# A nanobody against a DUF4258 protein

The surface the nanobody covers joins strands, loops and a helix, mixing aliphatic and aromatic side chains with basic ones. It belongs to a DUF4258 domain-containing protein from a Methanosarcinales archaeon.

Target: MKNPHIKGMESDVIVTLKDPDFIRQSRIDMNVYLFYREIEYNNKNYHMCVVTSKIKRFIITAYITDRIKEGVQIWKK

Starting nanobody: QVQLQESGGGLVQPGGSLRLSCAASGTTDSTVIMGWYRQAPGKERELVASIIGGPITSYAESVEGRFTISRDNVKNTLYLQMNSLKPEDTAMYYCRDLFSGSWGQGTQVTVSS

Predicted structure:
Amino acid sequence: MKNPHIKGMESDVIVTLKDPDFIRQSRIDMNVYLFYREIEYNNKNYHMCVVTSKIKRFIITAYITDRIKEGVQIWKK
Amino acid sequence: QVQLQESGGGLVQPGGSLRLSCAASGTTDSTVIMGWYRQAPGKERELVASIIGGPITSYAESVEGRFTISRDNVKNTLYLQMNSLKPEDTAMYYCRDLFSGSWGQGTQVTVSS
Repeated sequence: MKNPHIKGMESDVIVTLKDPDFIRQSRIDMNVYLFYREIEYNNKNYHMCVVTSKIKRFIITAYITDRIKEGVQIWKK
Repeated sequence: QVQLQESGGGLVQPGGSLRLSCAASGTTDSTVIMGWYRQAPGKERELVASIIGGPITSYAESVEGRFTISRDNVKNTLYLQMNSLKPEDTAMYYCRDLFSGSWGQGTQVTVSS
């Protein structure tokens, strides 16, 4: 799944990894962690989600979403 | 444009401890994914430990339970605490900013009786 805004969003990716609101571990792949940080756009609340892996590429993808994927919450601010 | 400088290596007896440091300078706001690698003579460089943001850490099986990666975001410094050192840990240790791909110059760790 390609996020059309990932170019030009490098600072949002960095801030989300540095100061997330919460982190969930994927139930499908225990090496995958999803970093979520709340953002506001056009008076609506969204989340920046940065998908990371403990192995290989480290950052798999990043996108803005209004839905939080199911997972195990392993950390919260 | 991240510059990395390791320190803290040296000669230590088996069972001893060392703490490696990696000072980051330049565009340090981007140092959010960091890792320690090591390379022994005649071997490929291998990932030893990594940290994603603050709380997500990972370790090579050979060092888990003995090594601890951590970082100080105020000082922009990455650490590797190495306990219960073994001769097999002898290597050049490198810091890497995994977001930018930048490497440090390395610091030698030698574990020898």

All structures and binding effects here are computed, not measured in a laboratory. Numbering runs sequentially along each chain and follows no antibody scheme. Each round mutates the incumbent, the best nanobody so far.

## Round 1: F99L

F99, in CDR3, rests on target I14 and I59. With F99L, predicted binding is essentially unchanged, and the incumbent stays. Leucine keeps only the I59 contact, suggesting that an aromatic ring is dispensable here.

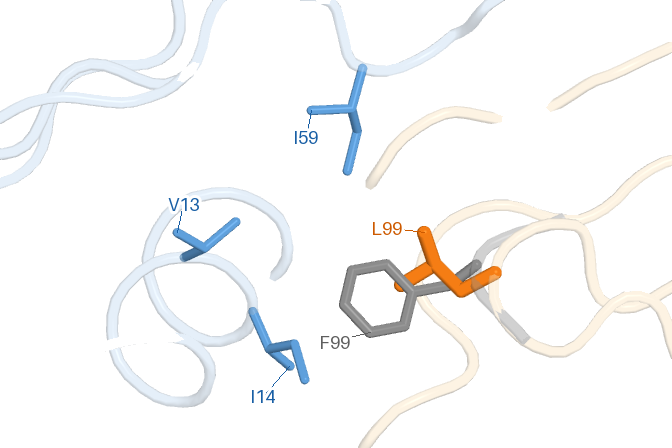
F99L near target V13, I14 and I59, with the old side chain gray, the new one orange and target residues blue. In every panel, a dashed line is a polar contact in that particular model; the text follows the consensus of the predictions, so the two can differ.

## Round 2: P55V

P55, in CDR2, lies against target I23 and W75. P55V is predicted to be advantageous and is carried forward. Valine touches the same pair, so the contacts alone do not explain the gain; its branched side chain may fit this nonpolar patch better.

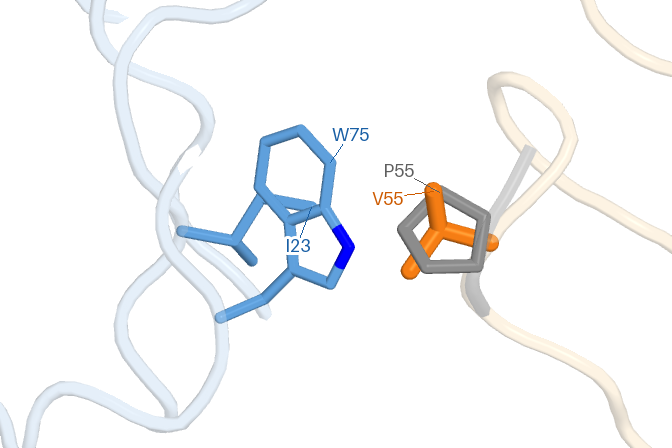
P55V beside target I23 and W75.

## Round 3: D29V and F99V

D29, in CDR1, forms a salt bridge with target K18, while F99 touches target I6, I14 and I59. Together, D29V and F99V are expected to hurt badly. The model finds no reliable placement for the nanobody, and this round cannot separate the lost charge from the smaller hydrophobic side chain.

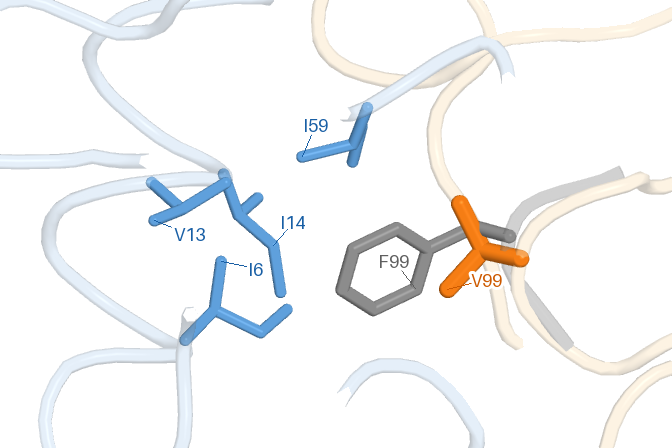
F99V, laid onto the earlier pose, with target I6, V13, I14 and I59.

## Round 4: D29V

D29V alone now replaces the aspartate paired with target K18. The variant ranks far lower and is discarded. Its placement is again uncertain, so this mutation suffices to account for the previous result. Valine probably deprives the lysine of a polar partner that helps locate CDR1.

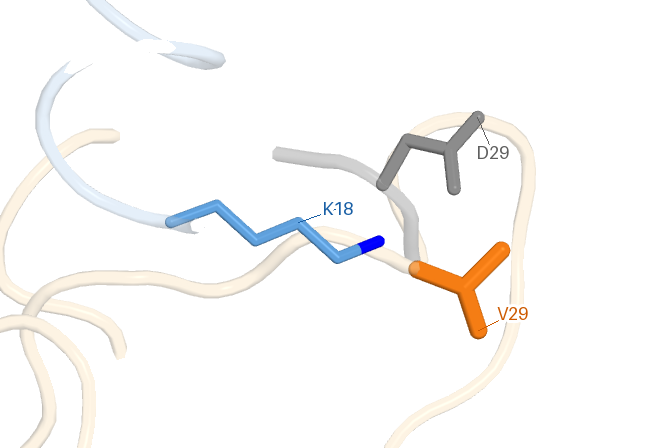
D29V beside target K18.

## Round 5: G101Y

G101, in CDR3, only grazes target K2. By the model, G101Y is less likely to bind, so glycine remains. Tyrosine finds no lasting partner, and binder D29 trades its salt bridge for a backbone hydrogen bond to target K18. The added bulk may disturb the loops without supplying any packing.

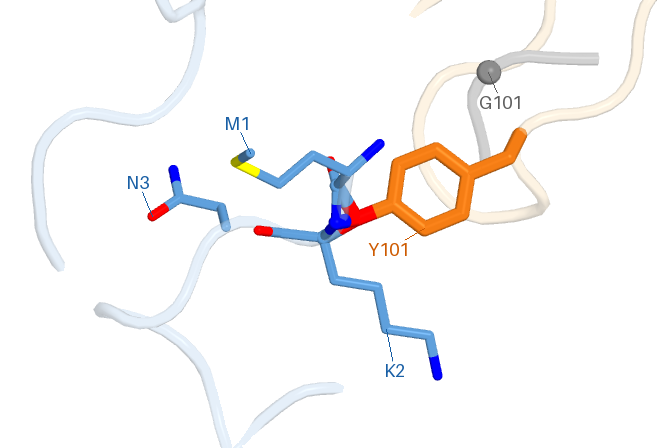
G101Y near target M1, K2 and N3.

## Round 6: G54P and S58D

In CDR2, G54 has no persistent contact, and S58 leans on target K54. With G54P and S58D, predicted binding is improved, and both enter the incumbent.

Proline reaches target P20 and W75, while aspartate keeps the K54 contact and adds a salt bridge to target R57. Binder I33 and L47 also settle against R57, with I33 leaving target L17 and F58. At target K18, the D29 salt bridge gives way to a backbone hydrogen bond from binder T28. A stiffer loop, added packing and charge pairing are all plausible causes, and neither mutation can claim sole credit.

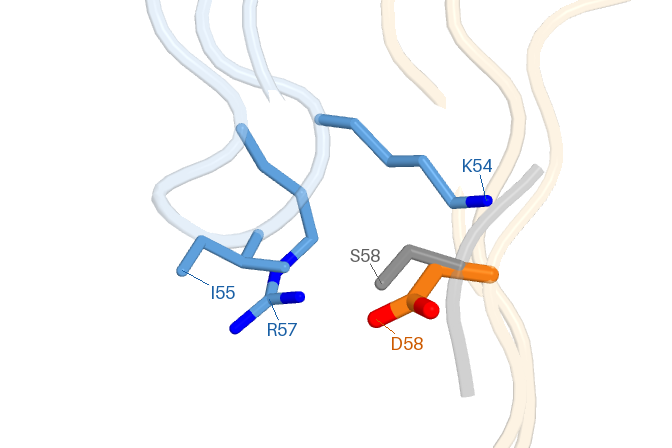
S58D with target K54, I55 and R57.

## Round 7: I52L and F99A

I52, in CDR2, sits on target F35 and T52, and F99 on target I14. Combining I52L with F99A is expected to hurt, and neither is kept. Leucine retains both partners, but alanine loses touch with the target, and binder L47, S50 and L98 leave target R57. Either altered branching or lost bulk could be responsible.

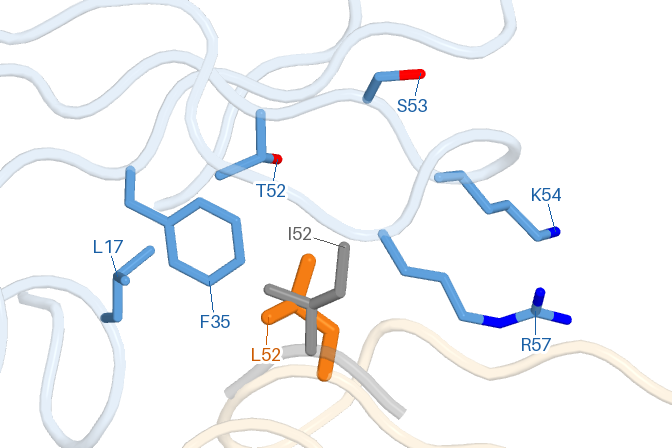
I52L amid target L17, F35, T52, S53, K54 and R57.

## Round 8: S50Y and I56L

In CDR2, S50 touches target R57, and I56 nestles among target I23, Y33, F35 and K54. S50Y with I56L is predicted to be severely damaging, leaving the incumbent in place. Tyrosine meets target F58 and K54, hydrogen-bonding to the latter's backbone, while leucine loses I23. Binder I33 and L47 also leave R57, so the new contacts may come at the cost of a better arrangement.

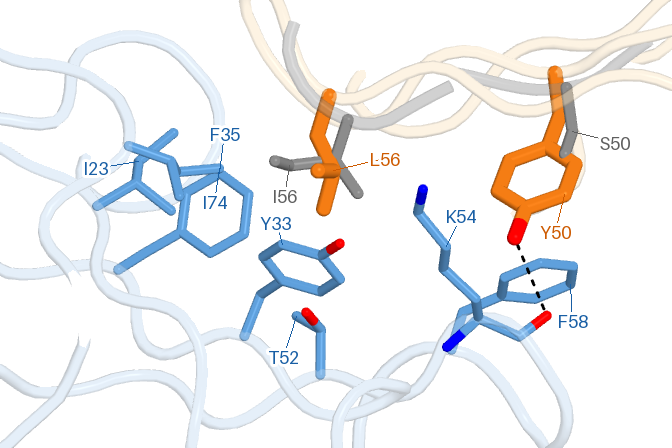
I56L and S50Y with target I23, Y33, F35, T52, K54, F58 and I74.

## Round 9: L98F

L98, in CDR3, lies against target R57. The L98F variant ranks higher and becomes the incumbent. Phenylalanine keeps that partner, and its flat ring may suit arginine through stacking or cation–π attraction. Binder I33 also regains target F58, and D29 makes a backbone hydrogen bond to target K18.

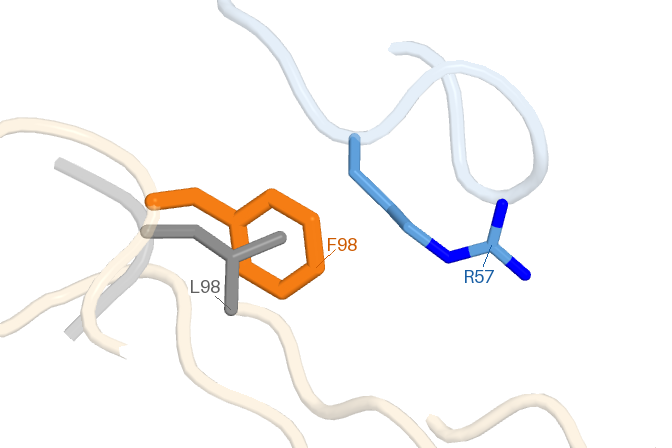
L98F beside target R57.

## Round 10: V55F and F98Y

V55 now touches target W75, and F98 target R57. After V55F and F98Y, predicted binding is sharply reduced, and both are dropped. Phenylalanine at 55 reaches target I23 as well as W75, but tyrosine at 98 moves from R57 to target F58. CDR1 loses its backbone hydrogen bonds to target K18, although the D29 salt bridge returns. Either enlargement might displace the nanobody.

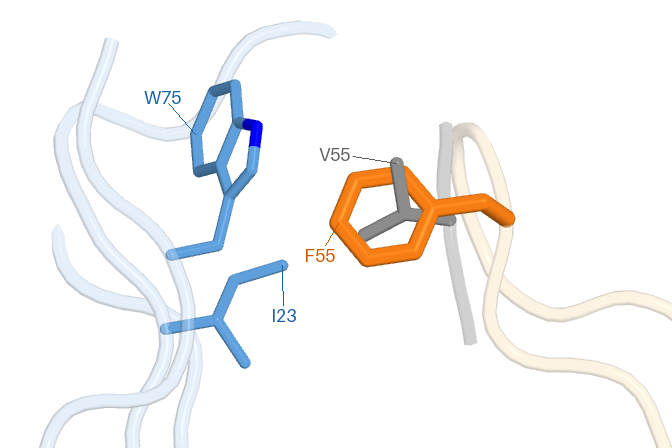
V55F with target I23 and W75.

## Round 11: D58N

D58 rests on target K54 and pairs with target R57. The model finds D58N much less likely to bind, so aspartate stays. Asparagine still touches K54 and hydrogen-bonds to its backbone, but the salt bridge disappears, as do the CDR1 backbone bonds to target K18. Since the two side chains are similar in size, charge is probably what matters.

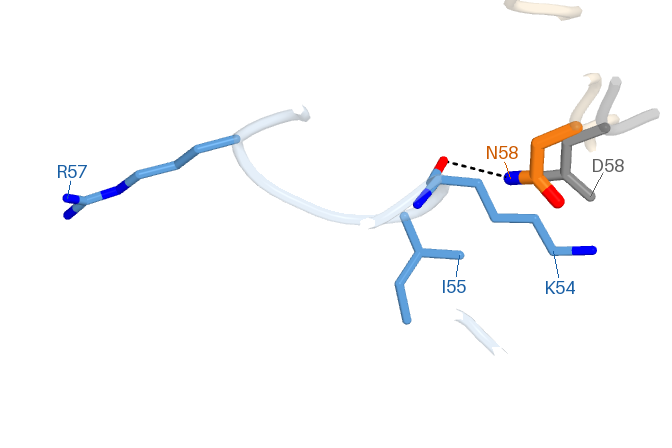
D58N with target K54, I55 and R57.

## Round 12: D29N and S50D

D29 makes a backbone hydrogen bond to target K18, while S50 touches and hydrogen-bonds to target R57. D29N plus S50D ranks far lower and is set aside. Asparagine merely brushes target I14 and K18. The new aspartate forms a salt bridge with R57, yet binder I33, L47 and I52 each lose a contact. An extra ion pair evidently guarantees nothing, though either mutation could cause the decline.

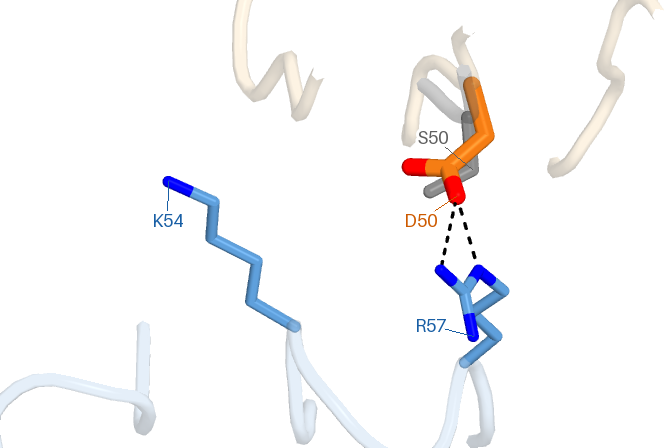
S50D near target K54 and R57.

## Round 13: S100T

S100, in CDR3, has no stable target partner. S100T is predicted to be tolerated, without displacing the incumbent. Threonine also stays clear of the target, which probably explains why its added methyl matters little.

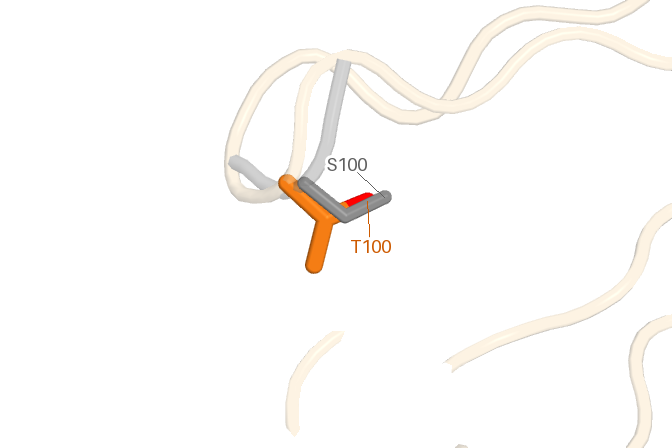
S100T, with no target residue close enough to draw.

## Round 14: T28S

T28, in CDR1, makes a backbone hydrogen bond to target K18. T28S leaves predicted binding about the same, and threonine is retained. Serine has no lasting contact, and binder D29 loses its backbone bond too, suggesting that these bonds contribute little.

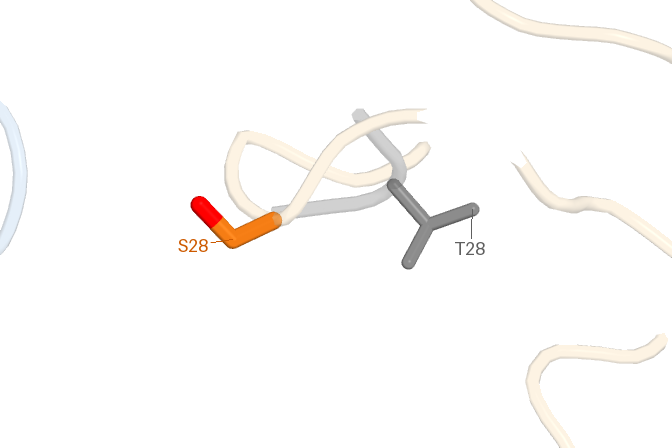
T28S, with the old binder laid onto the new pose and no target residue close enough to draw.

## Round 15: I33Y

Binder I33, in CDR1, bridges target R57 and F58. I33Y is expected to hurt greatly and is not kept. Tyrosine holds only F58, while binder L47 leaves R57 and binder V32 leaves target I14. The ring is probably too bulky for this spot.

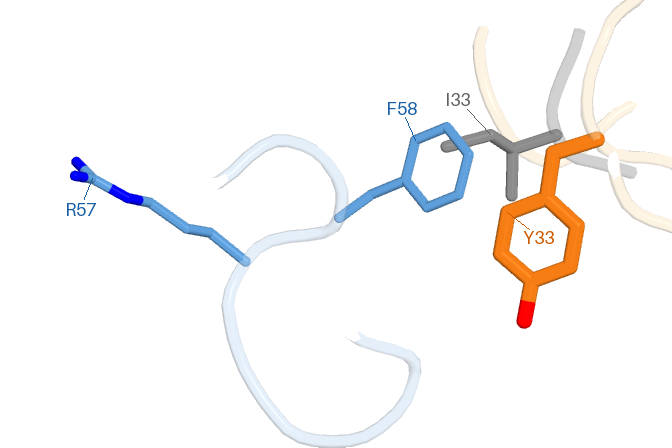
I33Y against target R57 and F58.

## Round 16: D58L and F99A

D58 contacts target K54 and R57, and F99 covers target I14 and I59. D58L with F99A is predicted to be highly damaging, so both are rejected. Leucine touches target K54 and I55 but cannot form the salt bridge, alanine loses its contacts, and binder S50 no longer hydrogen-bonds to R57. This agrees with a need for charge at 58, although F99A may contribute.

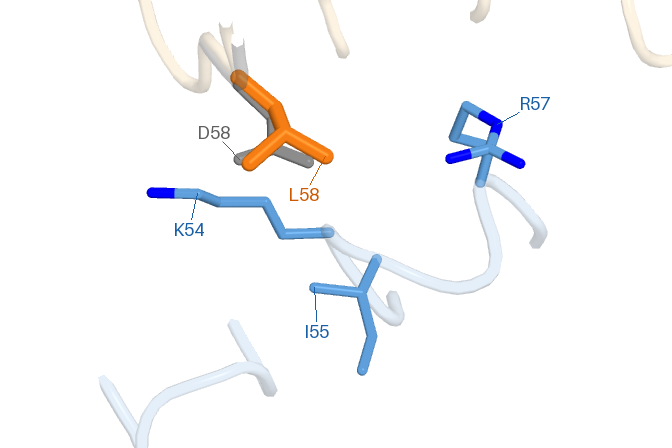
D58L with target K54, I55 and R57.

## The final design

The best design carries G54P, P55V, S58D and L98F. It ranks far higher than the start, with a confidently modelled interface.

Final nanobody: QVQLQESGGGLVQPGGSLRLSCAASGTTDSTVIMGWYRQAPGKERELVASIIGPVITDYAESVEGRFTISRDNVKNTLYLQMNSLKPEDTAMYYCRDFFSGSWGQGTQVTVSS

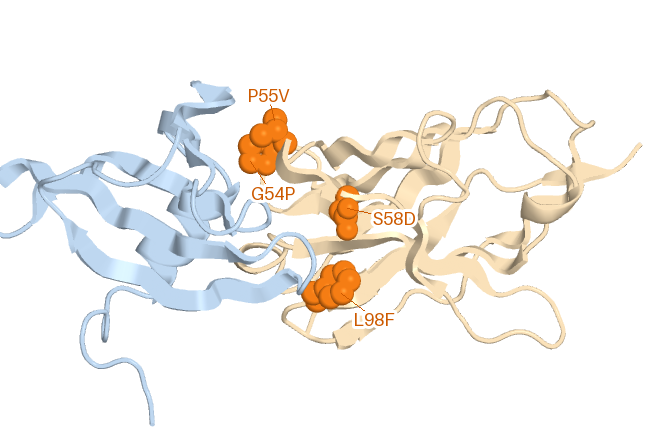
The final complex, with the target pale blue, the binder pale orange and side chains that differ from the start as orange spheres.

## What this target wants

The predictions favor a binder that surrounds target R57, with aspartate at 58, phenylalanine at 98, and compact neighbors in I33, L47 and S50. They also favor nonpolar CDR2 residues: P54 and V55 against target W75, I56 among target I23, Y33 and F35, and I52 on target F35 and T52. Position 99 accepts phenylalanine or leucine over target I59, and aspartate remains the preferred residue at 29, near target K18.

The predictions argue against neutralizing 58, placing valine at 29, or putting tyrosine at 33 or 101. Larger rings at 50, 55 and 98 and alanine at 99 fare poorly too, but only paired mutations test them. Conservative changes at 28 and 100 make little predicted difference.